# Substitutions in a helical minibinder against a heavy-metal-associated domain

The target was a heavy-metal-associated domain-containing protein from the DPANN group, and the binder was a 78-residue minibinder.

Target sequence: MKKIELNIKGMHCKSCVMVIKDALTEHEGIKDAEVDLKKGKATVLYDEKLIDAAKIENIISKEGYEAKLLK

Starting design: RRRRRRRRARSLERLISRIAEEFNELQRKFRELQRRNARGGGASNEELREAKSELIHAGEVFQRLVRRFLEEMAAERR

Co-folded model of the target and the binder:
């Protein structure tokens, strides 16, 4: 299991958070996803054997938000 | 296959229901702020603008999820 953080732009309400969390947890390999609306940040716990960080970023982007991995 | 799609459809319905609840709360918040702003009570124009923006964005999310739900239902028929 690995944990990553992403900056997310375009989240303006609680509904945005709910959609992002739902989209992430739909995929195999995502163990947990926490999204902070005020900070514009997501923390994702995932199984690197099943999914990688680039895919996680892509999932969020397909929902209409800008996601960038934090260093 | 069909069981995964049905599970996804039910998940979308639950998500849509939760978002509808948020939308209703935001609508009540907007009405309250609008009323107070009109009477000069304690709601600033900035507060009212922010409440309107939240309501609009929640509506956009709701619309997208409804579209996705309908697409899932259409795919199930195929």
């Amino acid at each position: 299991m690995k944990k990553i953080e992403l900056n997310i732009k375009g989240m303006h309400c609680k509904s945005c958070v709910m959609v992002i969390k739902d989209a992430l947890t739909e995929h195999e390999g995502i163990k947990d996803a926490e999204v902070d609306l005020k900070k514009g940040k997501a923390t994702v716990l995932y199984d690197e054997k099943l999914i990688d960080a680039a895919k996680i970023e892509n999932i969020i982007s397909k929902e209409g938000y800008e996601a960038k991995l934090l260093k | 296959r069909r069981r995964r799609r049905r599970r996804r459809a039910r998940s979308l319905e639950r998500l849509i229901s939760r978002i509808a609840e948020e939308f209703n709360e935001l609508q009540r918040k907007f009405r309250e702020l609008q009323r107070r702003n009109a009477r000069g009570g304690g709601a600033s124009n900035e507060e009212l603008r922010e409440a309107k923006s939240e309501l609009i964005h929640a509506g956009e999310v709701f619309q997208r999820l409804v579209r996705r739900f309908l697409e899932e239902m259409a795919a199930e028929r195929r």

All structures and binding effects described here were computed, not measured.

The starting design met the target with two helices. On the first, Arg8 formed a salt bridge with target Glu26, Ser11 hydrogen-bonded to target Asp22, and Leu15 lay against target Met18 and Asp22. Further along, binder Ile19 touched target Ser15, and binder Glu22 touched target Lys14. On the second helix, His57 rested on target His12, Val61 on target Ser15 and Leu65 on target Val19, while Arg68 paired with target Glu63.

Each mutant was compared with its parent, the best design up to that point. Residues belong to the binder unless marked as the target's.

## 1. Ile19 to Phe, Val61 to Ile

This pair of substitutions was predicted to be harmful. Both original residues had touched target Ser15, but the mutant could not be placed reliably on the target. Enlarging both may have crowded that small serine. The parent was kept.

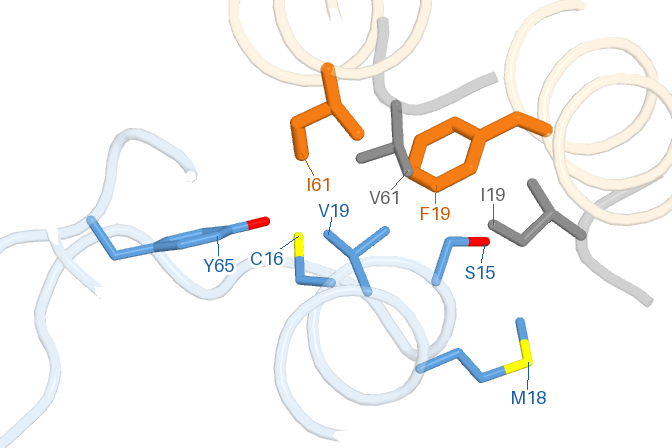
Val61 to Ile and Ile19 to Phe near target Ser15, Cys16 and Met18, with old side chains gray, new ones orange and target residues blue. In every panel, a dashed line is a polar contact in that particular model; the description keeps to bonds found in a majority of the models.

## 2. Leu15 to Met, Ile19 to Phe, Arg68 to Ala

The modelled interaction got weaker, and the mutant was dropped. No dependable binding arrangement emerged. Alanine could not replace the salt bridge to target Glu63, and methionine changed the shape offered to target Met18, but the bulky Phe19, shared with mutant 1, was also a suspect.

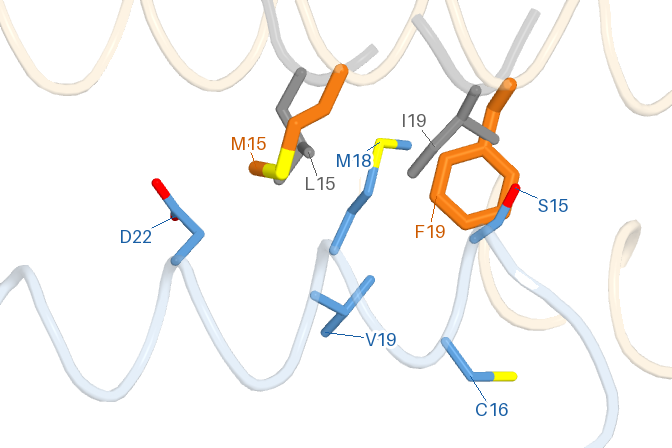
Leu15 to Met and Ile19 to Phe, with target Ser15, Met18 and Asp22.

## 3. Ile19 to Val, Val61 to Ile

These substitutions were expected to enhance affinity, and the mutant became the parent. Val19 still touched target Ser15, while the longer Ile61 reached both target Ser15 and Cys16. Mutant 1 differed only in having Phe19, so valine was preferred there, probably because an aromatic ring lacked room.

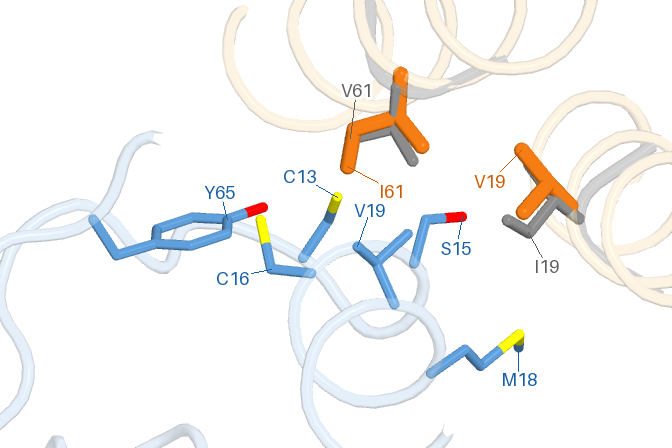
Val61 to Ile and Ile19 to Val, with target Ser15, Cys16 and Met18.

## 4. His57 to Val, Arg68 to Ile

The combination was predicted to be harmless but no improvement, so the parent stayed. Val57 kept the histidine's contact with target His12 and added target Cys13. Ile68 gave up the salt bridge to target Glu63 and found no lasting partner. A gain and a loss may have cancelled, or neither mattered much.

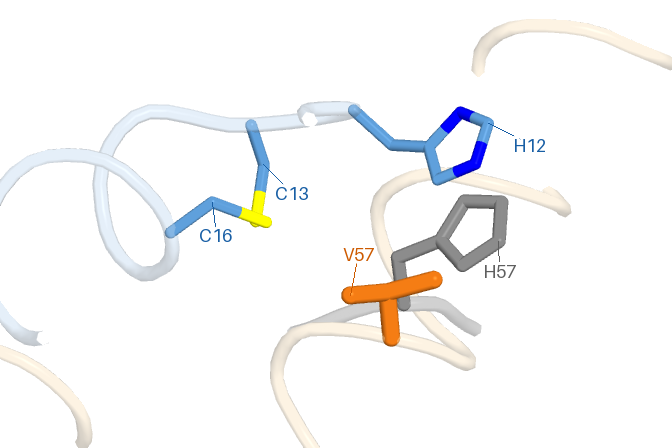
His57 to Val, with target His12, Cys13 and Cys16.

## 5. Arg18 to Asn, Val19 to Ile, Ile61 to Asn

Predicted affinity fell, and the parent was retained. The original residues had covered target Met18, Ser15 and Cys16, whereas the mutant's placement was uncertain. Burying a polar amide in place of Ile61 was a plausible cost, though inseparable from the other substitutions.

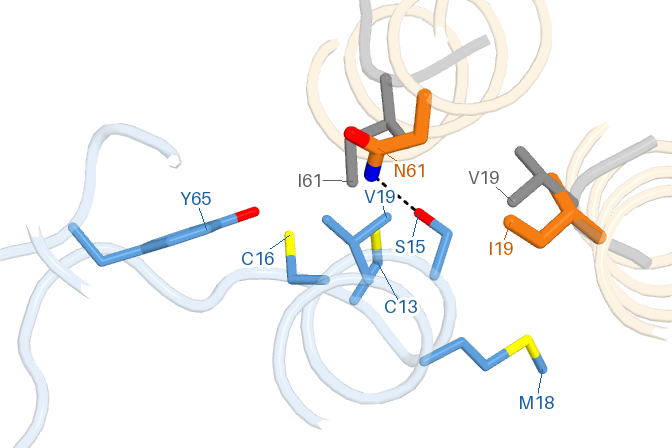
Ile61 to Asn and Val19 to Ile, with target Ser15, Cys16 and Met18.

## 6. Arg1 to Ser, His57 to Val, Arg64 to Met

The modelled interaction got much stronger, and all three substitutions were carried forward. Arg64 had hydrogen-bonded to the backbone of target Glu63; Met64 instead lay against target Val19. Val57 again spanned target His12 and Cys13, and Glu22 also gained contact with that cysteine. Position 1, in a loop, had no stable partner before or after. Since Val57 had brought no net gain in mutant 4, hydrophobic packing by Met64 seemed a likely contributor, though it was not isolated.

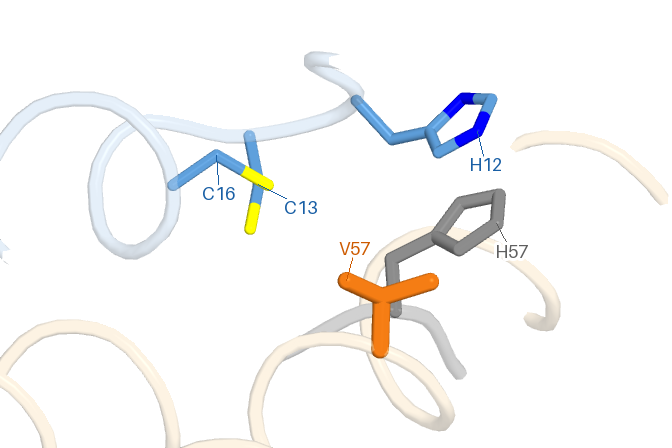
His57 to Val beside target His12, Cys13 and Cys16.

## 7. Arg8 to Tyr, Ile61 to Gln

This pair was predicted to be very harmful and was discarded. In the parent, Arg8 formed salt bridges with target Asp22 and Glu26, and Ile61 nestled among target Ser15, Cys16 and Val19. The mutant gave no trustworthy complex. Lost charge pairing, added polarity at a packed position, or both could have been responsible.

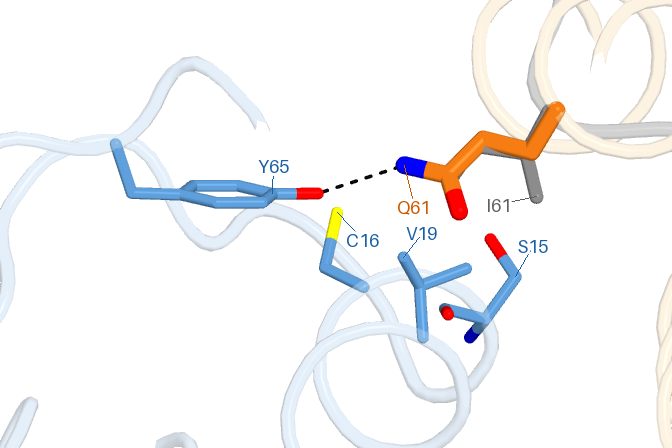
Ile61 to Gln, with target Ser15, Cys16, Val19 and Tyr65.

## 8. Leu15 to Gln, Ile61 to Leu

These changes were expected to reduce affinity sharply, and neither was kept. How the mutant sat was unresolved. Glutamine presumably suited target Met18 less well than leucine had, while Leu61, branched differently from isoleucine, may have fitted poorly against target Cys16 and Val19.

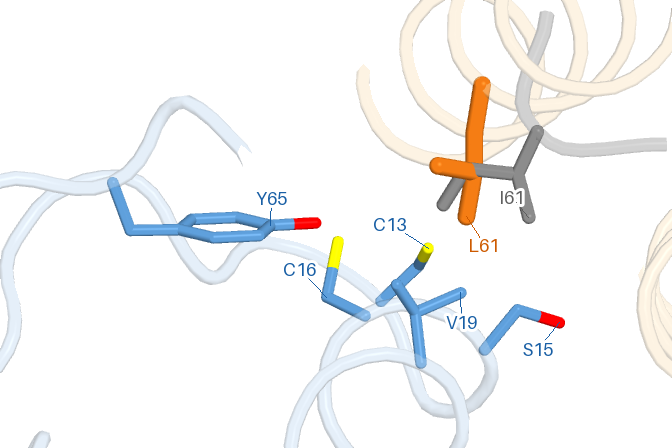
Ile61 to Leu, with target Ser15, Cys16 and Val19.

## 9. Glu22 to His, Lys52 to Ala

The modelled interaction weakened, leaving the parent in place. Glu22 had hydrogen-bonded to the backbone of target Lys14 and Ser15 and to the serine's side chain. His22 kept the side-chain bond and the packing, even reaching target Met18, but lost the backbone bonds. A carboxylate probably suited the exposed amides at the start of that target helix better. Neither residue at position 52 engaged the target steadily.

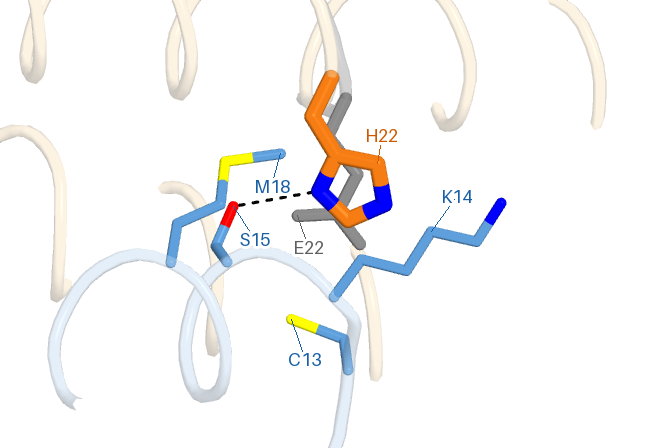
Glu22 to His, with target Cys13, Lys14, Ser15 and Met18.

## 10. Gly40 to Ser, Ser53 to Leu

This pair was predicted to be helpful and gave the new parent. Ser53 had made no lasting contact, whereas Leu53 leaned on target His12, and neighbouring Glu54 now touched target Cys13. Loop position 40 remained without a partner, so the gain probably came from fuller coverage of the target's loop.

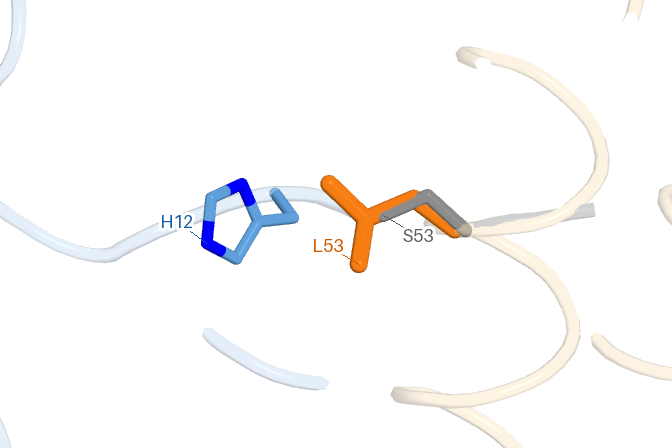
Ser53 to Leu, with target His12.

## 11. Leu15 to Arg, Arg18 to Ile

Expected affinity dropped steeply, and the mutant was set aside. Both positions still touched target Met18, and Arg15 added salt bridges to target Asp22 and Glu26. However, Arg8 lost its hold on those same acids. The new arginine appeared to displace an existing partner while putting charge beside a hydrophobic methionine, although Ile18 may have shared the blame.

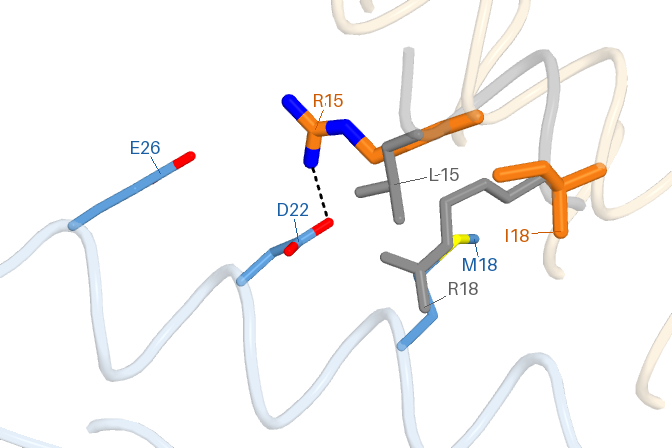
Leu15 to Arg and Arg18 to Ile, with target Met18, Asp22 and Glu26.

## 12. Glu22 to Asn, Arg28 to Ala

These substitutions were predicted to be harmless, with no gain to carry forward. Asn22 hydrogen-bonded to the backbone and side chain of target Ser15 but lost the glutamate's packing and its bond to target Lys14. Val57 also slipped off target Cys13, while position 28 had no steady contact either way. Set beside His22, this suggested that retaining a backbone bond mattered more than packing.

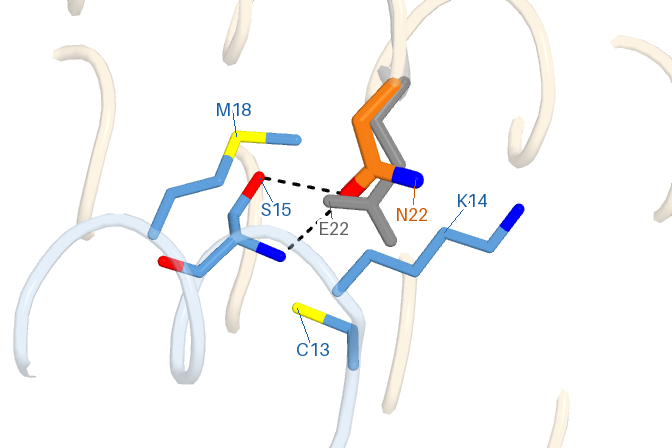
Glu22 to Asn, with target Cys13, Lys14 and Ser15.

## 13. Glu22 to Asp, Glu54 to Leu, Arg68 to Gln

The modelled interaction became far weaker, so the parent stood. The replaced residues had engaged target Cys13, Lys14, Ser15 and Glu63, and no reliable structure showed what became of those contacts. Aspartate's shorter reach was an incomplete explanation, since the similarly short Asn22 had been tolerated. The cause remained unclear.

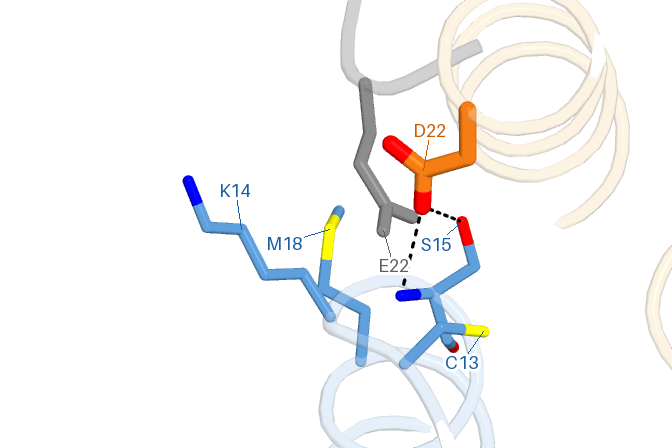
Glu22 to Asp, with target Cys13, Lys14 and Ser15.

## 14. Asn45 to Arg, Leu70 to Ala

Affinity was expected to stay about the same, and the parent was kept. Both positions lay on the second helix and made no persistent contact with the target before or after, consistent with the neutral result.

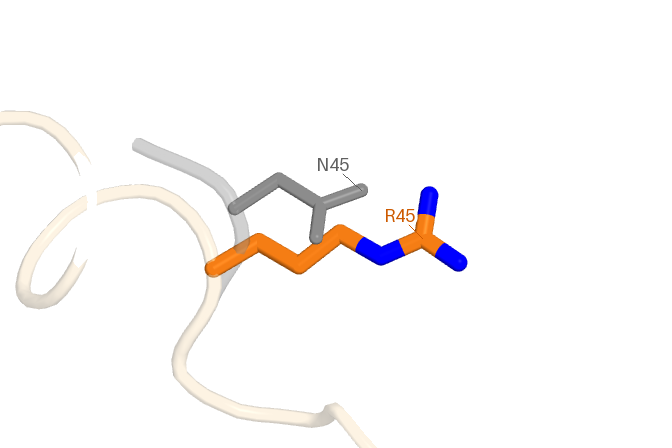
Asn45 to Arg, with no target residue near enough to be drawn.

## 15. Glu25 to Arg, Ala58 to Val

Together these were predicted to be harmful and were not adopted. Glu25 had lacked a partner, whereas Arg25 brought positive charge close to target Lys14. Val58 pressed on target Cys13 and Ser15, which alanine had only grazed, but Glu22 and Glu54 lost target Cys13, and Leu53 lost target His12. Charge repulsion, wedging by the larger valine, or both may have loosened the fit.

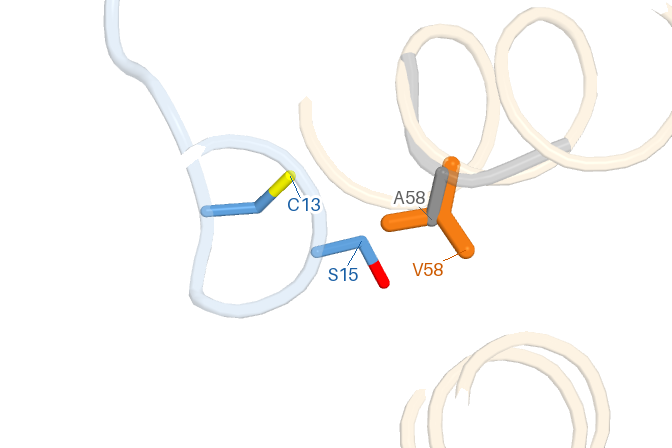
Ala58 to Val, with target Cys13 and Ser15.

## 16. Val19 to Ala, Ala58 to Asp

This pair was expected to reduce affinity, and the parent remained. Ala19 only brushed target Ser15 and Met18, where valine had sat firmly against the serine. Asp58 gained a hydrogen bond to target Ser15, but Glu22 lost its backbone bonds and its contact with target Cys13. The new carboxylate may have competed with Glu22, compounding the thinner packing.

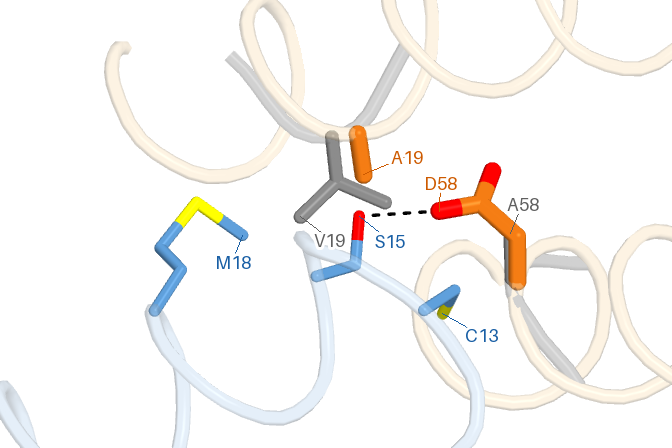
Ala58 to Asp and Val19 to Ala, with target Cys13, Ser15 and Met18.

## The final design

Mutant 10 was the best overall, with a confidently modelled interface and a predicted interaction far stronger than the starting design's. It carried Arg1 to Ser, Ile19 to Val, Gly40 to Ser, Ser53 to Leu, His57 to Val, Val61 to Ile and Arg64 to Met.

Final sequence: SRRRRRRRARSLERLISRVAEEFNELQRKFRELQRRNARSGGASNEELREAKLELIVAGEIFQMLVRRFLEEMAAERR

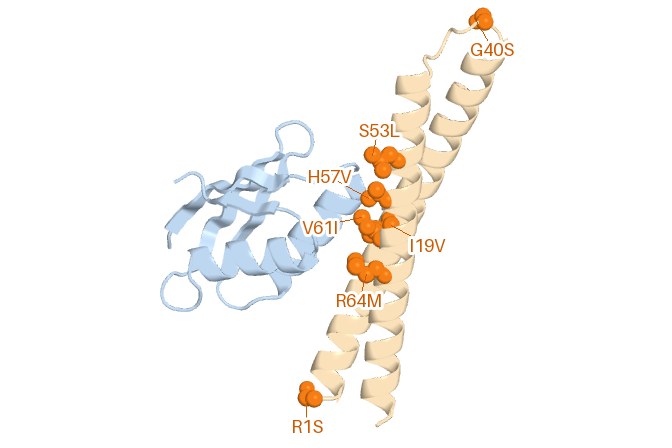
The whole final complex, with the target pale blue, the binder pale orange and side chains that differ from the start as orange spheres.

## What this target wants from a binder

The predictions favored a hydrophobic stripe along the binder's second helix: Leu53 and Val57 over the target's His12–Cys13 loop, Ile61 against target Ser15, Cys16 and Val19, and Met64 on target Val19. On the first helix, they favored positive Arg8 facing target Asp22 and Glu26, nonpolar Leu15 on target Met18, and compact Val19 on target Ser15. Position 22 did best with a side chain that hydrogen-bonded to the backbone of target Ser15, as glutamate and asparagine did.

They disfavored an aromatic ring at position 19. On less direct evidence, because the substitutions came in groups, they also argued against alanine at 19, polar or charged residues at 15, replacing Ile61 with Asn, Gln or Leu, enlarging Ala58, and placing positive charge near target Lys14. New salt bridges or hydrogen bonds brought no predicted benefit in mutants that lost those already made by Arg8 or Glu22.